# Mutating a nanobody against nucleoid-associated protein A2V71_04020

The target is nucleoid-associated protein A2V71_04020, from a bacterial candidate phylum: MFDKAKQLYGLQKKARAIQKELKETEVEAKAANGLVSVVFNGEQHIQEVLIDESLLKPENKRDLEKALQQCVAEAISRVQAIASEKMKAIAGDLNIPGM

The starting design is a nanobody of 125 residues: QVQLVESGGGSVQAGGSLRLSCAASGRTSSIFLMAWFRQAPGKERENVAVISRNGNRTYYAESVKGRFTISRDNAKNTVYLQMNSLKPEDTAVYYCAALFREVSGRYKPESYDYWGQGTQVTVSS

Structure prediction before any mutation:
């Protein structure tokens, strides 16, 4: 049995553990003074969208669209940073290029 | 700051029920998740249930699914754990915990920022 095969098995195990942790991680982003929020998990799957009823009027359409765009962009950015830090830790431990 | 106070613990026969309460005070609007953990003697603290600030998302440890229900009353800033069909294996100190922002792993004790002092639950045969 080669050391490379043992190293690869160890990498797969760590990657599965990180993916499980990301699935169990949640990020909330808010906009419009808390009247709009979204929740994503660490796998970038949306879990919840909340919009205060006060914004559910035609005159608020533009503001609501802007707030949602802001929430989604922020949530995705934060989830990507969390995932990047976890993968960087694995790459540093095992000196894996491109990770 | 957030302060968490548990109540409702006690002794009960196997098959019985208890309802735990966790009253939160202070900066409660900043709480993202609330949870119940438990710790039996000689064992590590383990997650029992998790609930989101608005109550819409709930999560349970496999060992308690179908028997325990986490809920909340936002007007009272209180989270509840209804424990039915209790078993001797449920004997532990139960802790309420609060998490402010996203952290890795909602089931991990180290993800939680504030803790209550705990309430004892004892289930006898």
């Amino acid at each position: 049995m080669f050391d490379k095969a043992k190293q690869l098995y160890g990498l797969q195990k760590k990657a599965r553990a990180i993916q499980k942790e990301l699935k169990e991680t949640e990020v909330e982003a808010k906009a419009a003074n808390g009247l709009v929020s979204v929740v994503f998990n660490g796998e970038q799957h949306i879990q919840e969208v909340l919009i205060d009823e006060s914004l559910l009027k035609p005159e608020n359409k533009r503001d609501l669209e802007k707030a949602l765009q802001q929430c989604v962009a922020e949530a995705i950015s934060r989830v990507q940073a969390i995932a990047s830090e976890k993968m960087k830790a694995i790459a540093g431990d095992l000196n894996i290029p491109g990770m | 700051q957030v302060q968490l106070v548990e109540s409702g613990g006690g002794s009960v026969q196997a098959g019985g029920s208890l309802r735990l309460s966790c009253a939160a005070s202070g900066r409660t609007s900043s709480i993202f998740l609330m949870a119940w953990f438990r710790q039996a003697p000689g064992k590590e603290r383990e997650n029992v249930a998790v609930i989101s600030r608005n109550g819409n998302r709930t999560y349970y440890a496999e060992s308690v699914k179908g028997r325990f229900t986490i809920s909340r009353d936002n007007a009272k800033n209180t989270v509840y754990l209804q424990m039915n069909s209790l078993k001797p294996e449920d004997t532990a100190v139960y802790y309420c915990a609060a998490l402010f922002r996203e952290v890795s792993g909602r089931y991990k004790p180290e993800s939680y920022d504030y803790w209550g002092q705990g309430t004892q639950v004892t289930v006898s045969s």

The site centers on an acidic target strand carrying E26 and E28. Beside it lie helical residues E21, E24, R78 and I82, and further strand residues V39, Q47, E48 and L50. Numbering runs sequentially along each chain, without an antibody scheme. All structures and outcomes here are computed, and real binding may differ.

## 1. G105V

Binder G105, in CDR3, only grazes target E24 and T25. Does G105V show enhanced predicted affinity over the starting design?

Yes, enhanced, and this design becomes the current lead. Valine rests against target E21, while binder E102 and S104 gain backbone hydrogen bonds to target E28 and E26. Binder N56 and Y59 lose hydrogen bonds. Valine favors an extended backbone, so it may help CDR3 pair with the target strand.

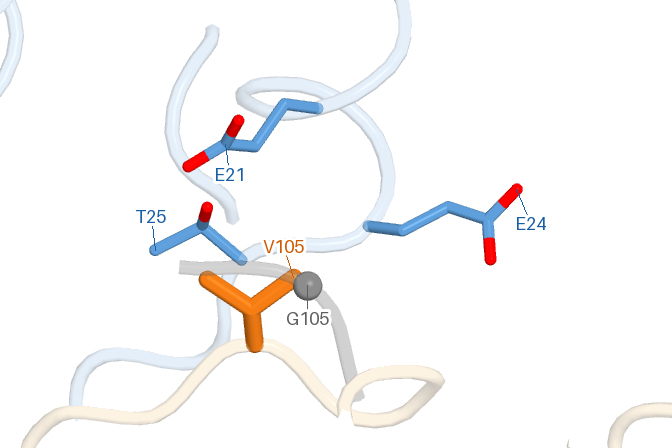
G105V beside target E21, E24 and T25, with the old side chain gray, the new one orange and target residues blue. Here and below, any dashes link polar atoms that lie close in one sampled model; the text counts only contacts that most of the models share.

## 2. F32M

Binder F32, in CDR1, lies against target E26, E28 and V39. Is predicted binding up, down or flat after F32M?

Flat, so F32 stays. Methionine still reaches target E26 and E28 but not V39, and binder N54 loses its hydrogen bond to target E48. An aromatic ring seems dispensable here.

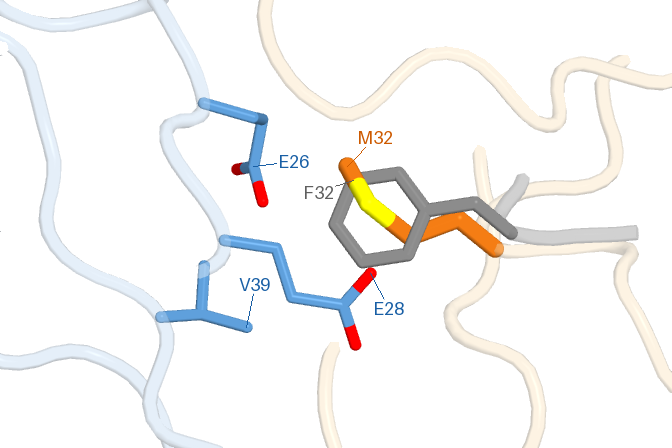
F32M with target E26, E28 and V39.

## 3. S104R

Binder S104, in CDR3, makes a backbone hydrogen bond with target E26. Is it true that S104R would impair predicted recognition of the target?

Not true; recognition is predicted to improve, and S104R joins the current lead. Arginine keeps the backbone bond, lies along target E26 and forms salt bridges with E26 and E28. Binder R106 also gains a salt bridge to target E24. A long, positive side chain plausibly suits this acidic surface, though charge need not be the whole explanation.

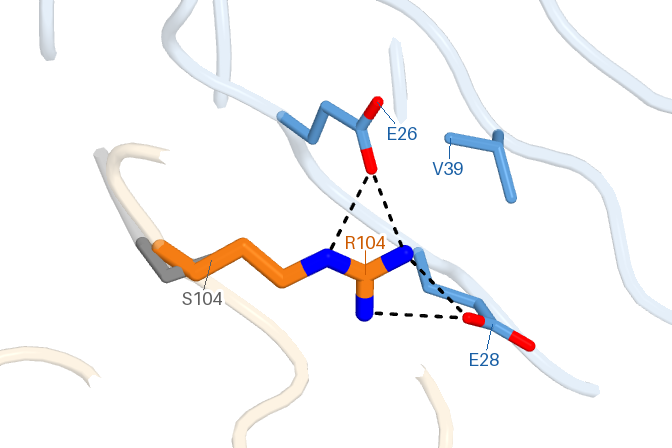
S104R with target E26, E28 and V39.

## 4. L99S

Binder L99, near the base of CDR3, has no steady contact with the target. Does L99S show enhanced predicted affinity over the current lead?

Yes, enhanced, and the mutation is carried forward. Serine makes no steady contact either, although binder V105 now reaches target E24. The effect is probably indirect, perhaps through the way the loop sits.

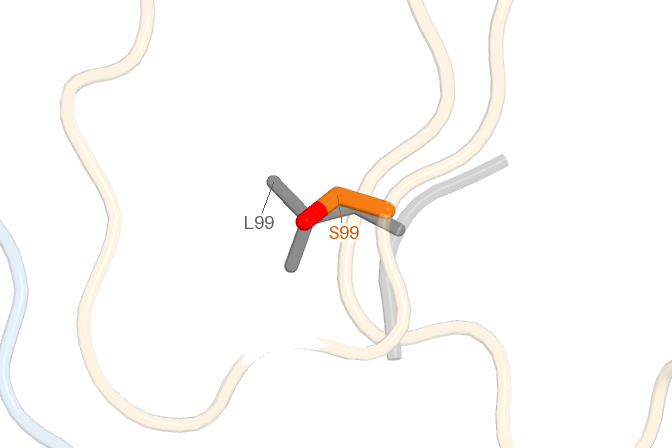
L99S, with no target residue close enough to draw.

## 5. V105S

Binder V105 now nestles against target E21, E24 and T25. Does V105S send predicted binding up, down or leave it flat?

Down, so valine stays. Serine trades those contacts for a hydrogen bond to target E24. Binder E102 also loses its backbone bond with target E28, and binder V103 leaves target V27. Nonpolar bulk here probably helps seat the loop, which neither serine nor glycine can supply.

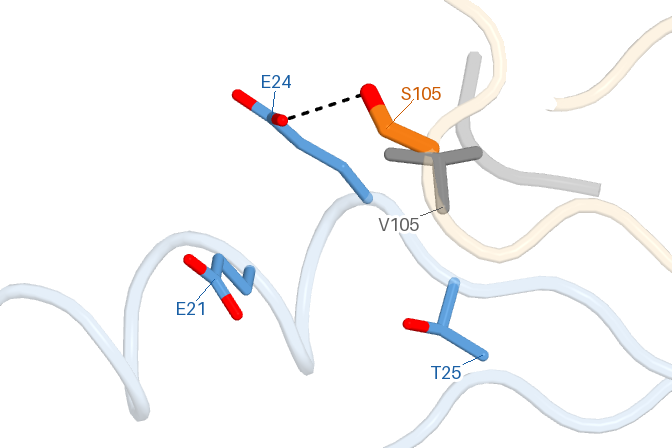
V105S with target E21, E24 and T25.

## 6. Y107G

Binder Y107, in CDR3, leans on target E24. Would Y107G impair recognition in the prediction?

No, predicted recognition stays steady, and the current lead keeps Y107. Glycine hardly reaches target E24. Binder R106 loses its salt bridge to that residue but gains a hydrogen bond to the backbone of target K23. The ring appears to contribute little.

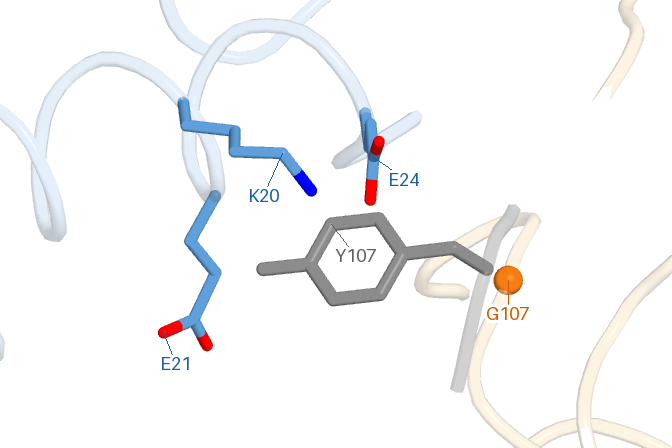
Y107G with target K20, E21 and E24.

## 7. R106A

Binder R106, in CDR3, lies against target E24 and E26, forms salt bridges with both and shares a backbone hydrogen bond with E24. Is the R106A variant predicted to have enhanced affinity?

No, diminished, so R106 stays. Alanine holds no steady contact, and even the backbone bond disappears. New contacts from binder N54, R57 and Y107 do not compensate. Arginine likely anchors this end of the loop through both reach and charge.

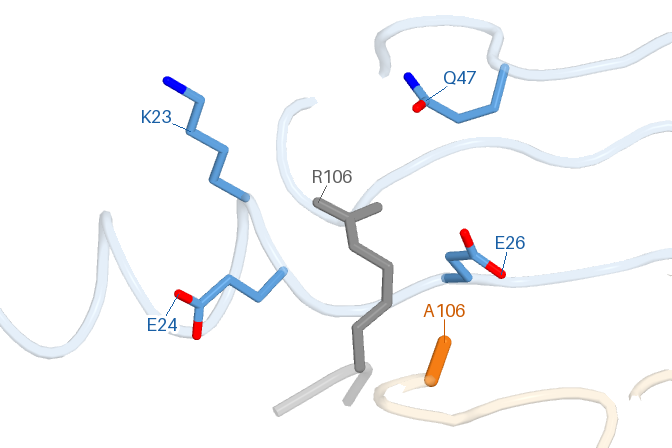
R106A with target K23, E24, E26 and Q47.

## 8. E102T

Binder E102, in CDR3, has a backbone hydrogen bond with target E28 and a salt bridge with target R78. Up, down or flat: where does modelled binding go after E102T?

It stays flat, and E102 is retained. Threonine gives up the salt bridge, keeps the backbone bond and settles against target E28. Either the bridge matters little or the new contact offsets its loss.

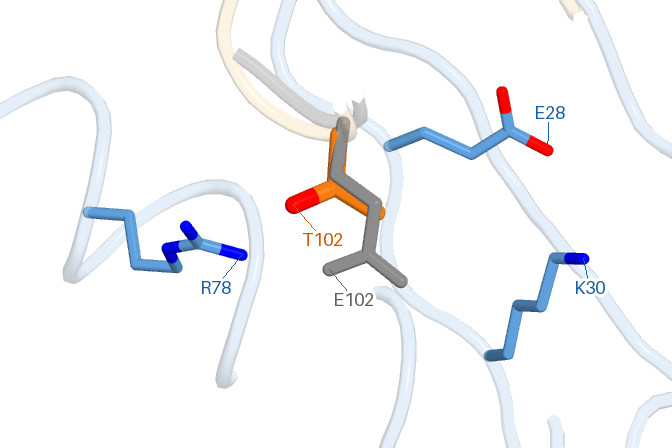
E102T with target E28, K30 and R78.

## 9. V105I

Binder V105 touches target E21, E24 and T25. Is it true that V105I would impair predicted recognition?

Not true; it is expected to stay steady, and valine remains. Isoleucine touches the same residues. Both side chains are nonpolar and branch near the backbone, which seems to be what this position needs.

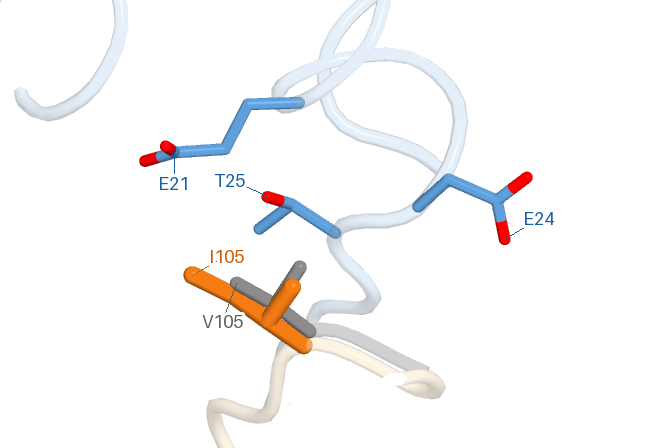
V105I with target E21, E24 and T25.

## 10. N54Y

Binder N54, in CDR2, makes a hydrogen bond to target E48. Does N54Y show enhanced computed affinity over the current lead?

No, comparable, so N54 stays. Tyrosine instead rests on target L50, while binder N56 picks up a hydrogen bond to target E48. This looks like an even exchange.

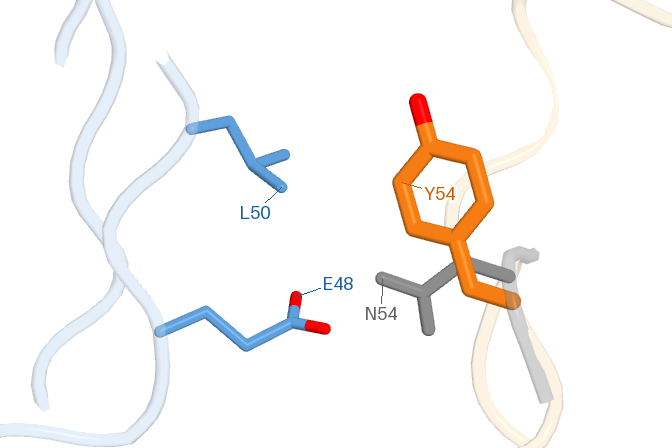
N54Y with target E48 and L50.

## 11. R104L

Binder R104 has salt bridges to target E26 and E28, and also lies along E26 and bonds to its backbone. Is predicted binding up, down or flat after R104L?

Flat, and arginine is kept. Leucine loses the salt bridges but preserves the backbone bond and side-chain contact with target E26. Binder F32 shifts from target K30 back to E26 and V39. Positive charge at binder position 104 is apparently optional.

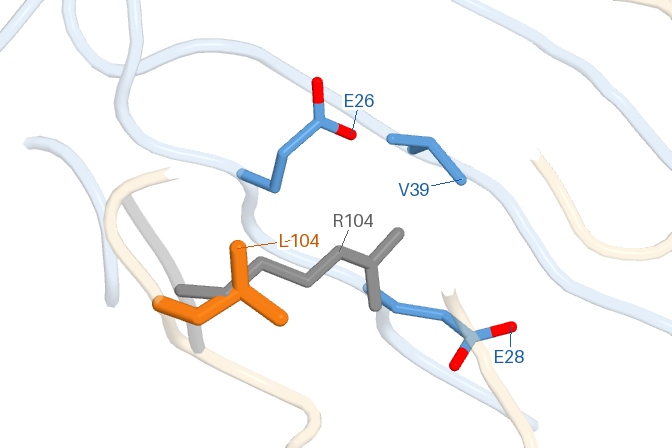
R104L with target E26, E28 and V39.

## 12. Y59N

In the current lead, binder Y59 of CDR2 makes a hydrogen bond to target Q47. Would Y59N impair modelled recognition?

No, it holds steady in the model, and Y59 stays. Asparagine bonds to target E24 instead, while binder R106 loses its close fit against that residue. One polar partner seems about as useful as the other.

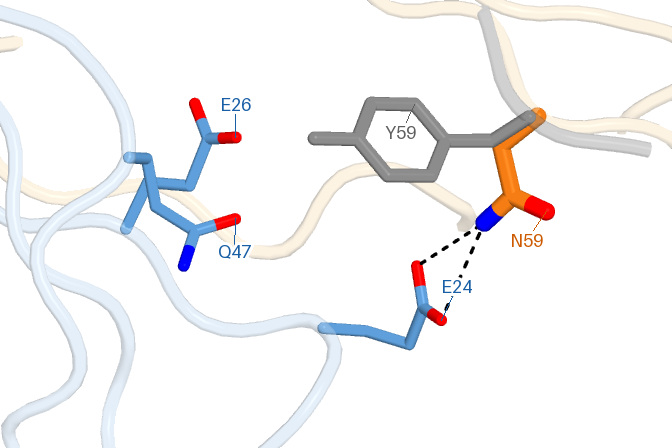
Y59N with target E24, E26 and Q47.

## 13. R104A

Binder R104 engages target E26 through backbone and side chain, and target E28 through a salt bridge. Does R104A enhance predicted affinity?

No, it is comparable, and the current lead stands. Alanine keeps only the backbone bond, and binder F32 again moves onto target E26 and V39. The main chain may do much of the work here, with F32 making up for the missing bulk.

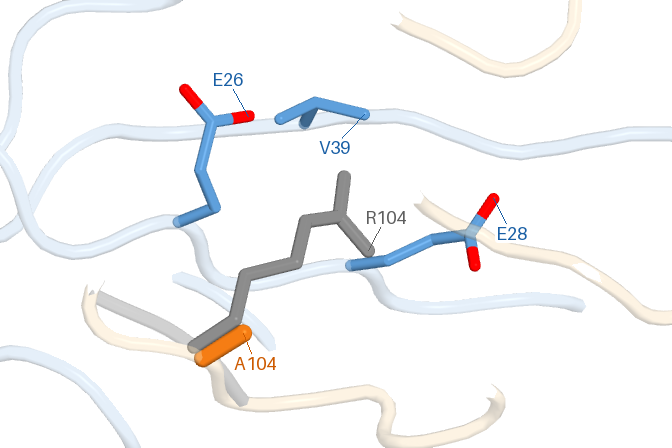
R104A with target E26, E28 and V39.

## 14. Y59H

The hydrogen bond from binder Y59 goes to target Q47. Does expected binding go up, down or stay flat with Y59H?

It stays flat, so tyrosine remains. Histidine only brushes target E26, and binder N54 gains contact with target L50. Since neither replacement preserves the bond to target Q47, that bond is probably expendable.

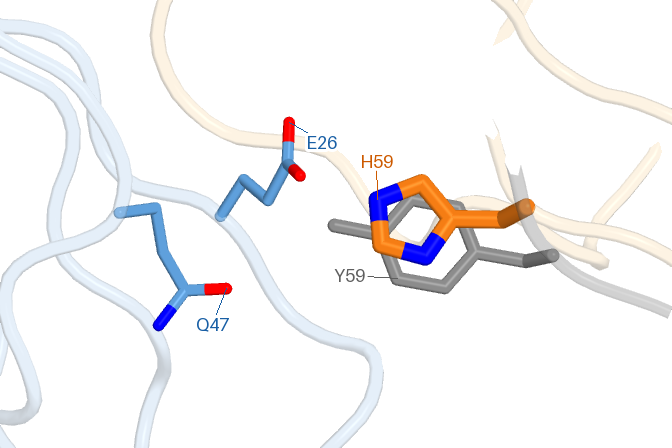
Y59H with target E26 and Q47.

## 15. R104N

Binder R104 bridges target E26 and E28 and pairs with the backbone of E26. Is it true that R104N would impair predicted recognition?

True, recognition is predicted to suffer, and arginine stays. Asparagine keeps only the backbone bond, just as alanine does, so its own contacts do not explain the difference. Perhaps short polar side chains such as asparagine and serine shed water here without finding a good partner, a cost that alanine and leucine avoid and arginine repays with salt bridges.

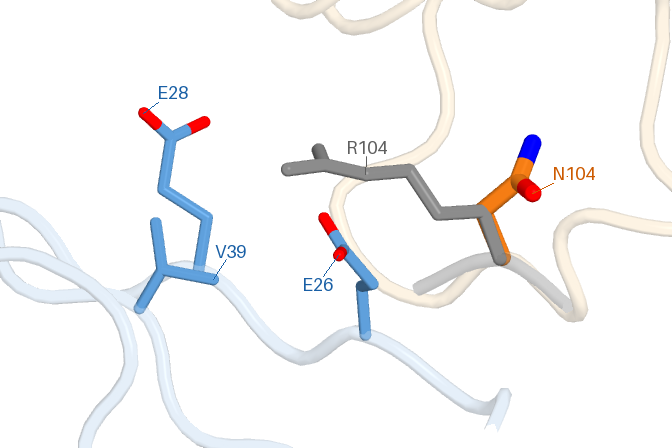
R104N with target E26, E28 and V39.

## 16. V103I

Binder V103, in CDR3, sits against target V27. Does V103I show enhanced predicted affinity over the current lead?

No, comparable, and valine is retained. Isoleucine keeps that contact and extends to target I82. This nonpolar patch seems to accept the larger side chain without rewarding it.

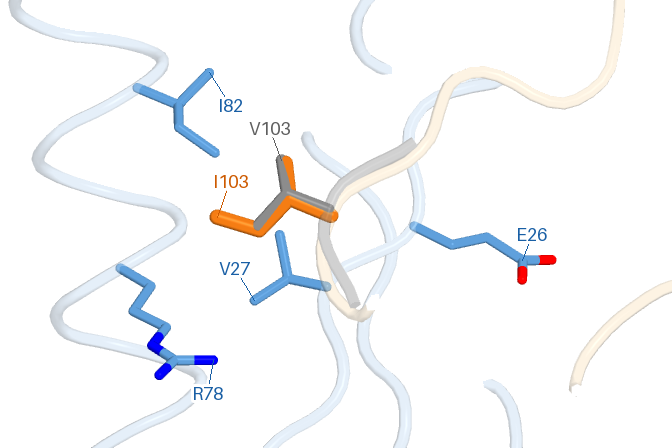
V103I with target E26, V27, R78 and I82.

## 17. I31R

Binder I31, in CDR1, has no steady contact with the target. Is predicted binding up, down or flat after I31R?

Up, and the mutation is kept. Arginine has no steady contact either, but the interface rearranges. Binder R53 and N54 gain backbone hydrogen bonds to target E48, and R53 meets target L50. Binder F32 leaves target E28 and K30, and binder R57 loses its salt bridge to target E26. The gain may come from reseating CDR2 or from longer-range attraction to the acidic site.

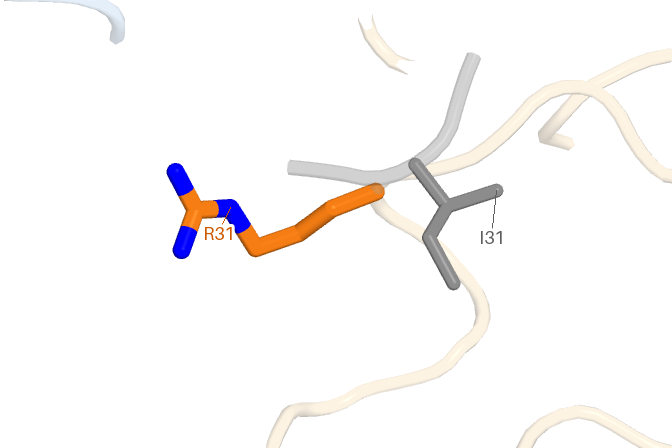
I31R, with the old binder laid onto the new pose and no target residue close enough to draw.

## The resulting nanobody

The best design overall carries I31R, L99S, S104R and G105V. It is predicted to bind far better than the start, with a confidently modelled interface.

Its sequence is: QVQLVESGGGSVQAGGSLRLSCAASGRTSSRFLMAWFRQAPGKERENVAVISRNGNRTYYAESVKGRFTISRDNAKNTVYLQMNSLKPEDTAVYYCAASFREVRVRYKPESYDYWGQGTQVTVSS

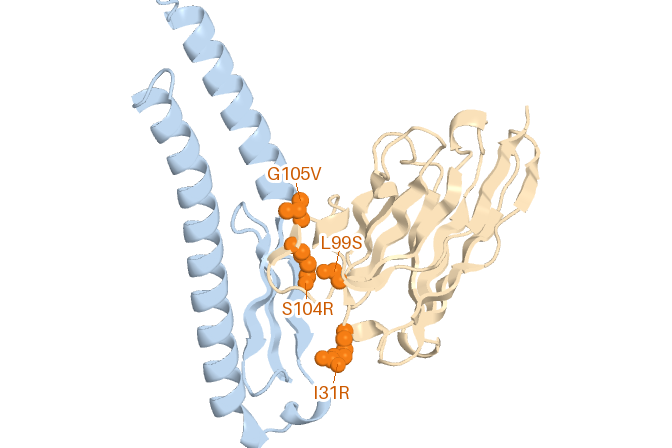
The final complex, with the target pale blue, the binder pale orange and side chains that differ from the start shown as orange spheres.

## What does this target want from a binder?

The predictions favor a CDR3 that runs along the target's acidic edge, with binder positions 102, 104 and 106 making backbone hydrogen bonds to target E28, E26 and E24. Binder 105 does best with a branched nonpolar side chain, valine or isoleucine, against target E21, E24 and T25. Binder 106 favors arginine, reaching target E24 and E26. Binder 104 accepts arginine, leucine or alanine, and binder 103 takes valine or isoleucine near target V27 and I82.

CDR2 supplies a second foothold around target Q47, E48 and L50. The tested replacements at binder 54 and 59 make little predicted difference, as do those at 32, 102 and 107. Arginine at binder 31 and serine at 99 are favored despite making no steady contact.

The predictions argue against serine or asparagine at binder 104, glycine or serine at 105, and cutting R106 back to alanine.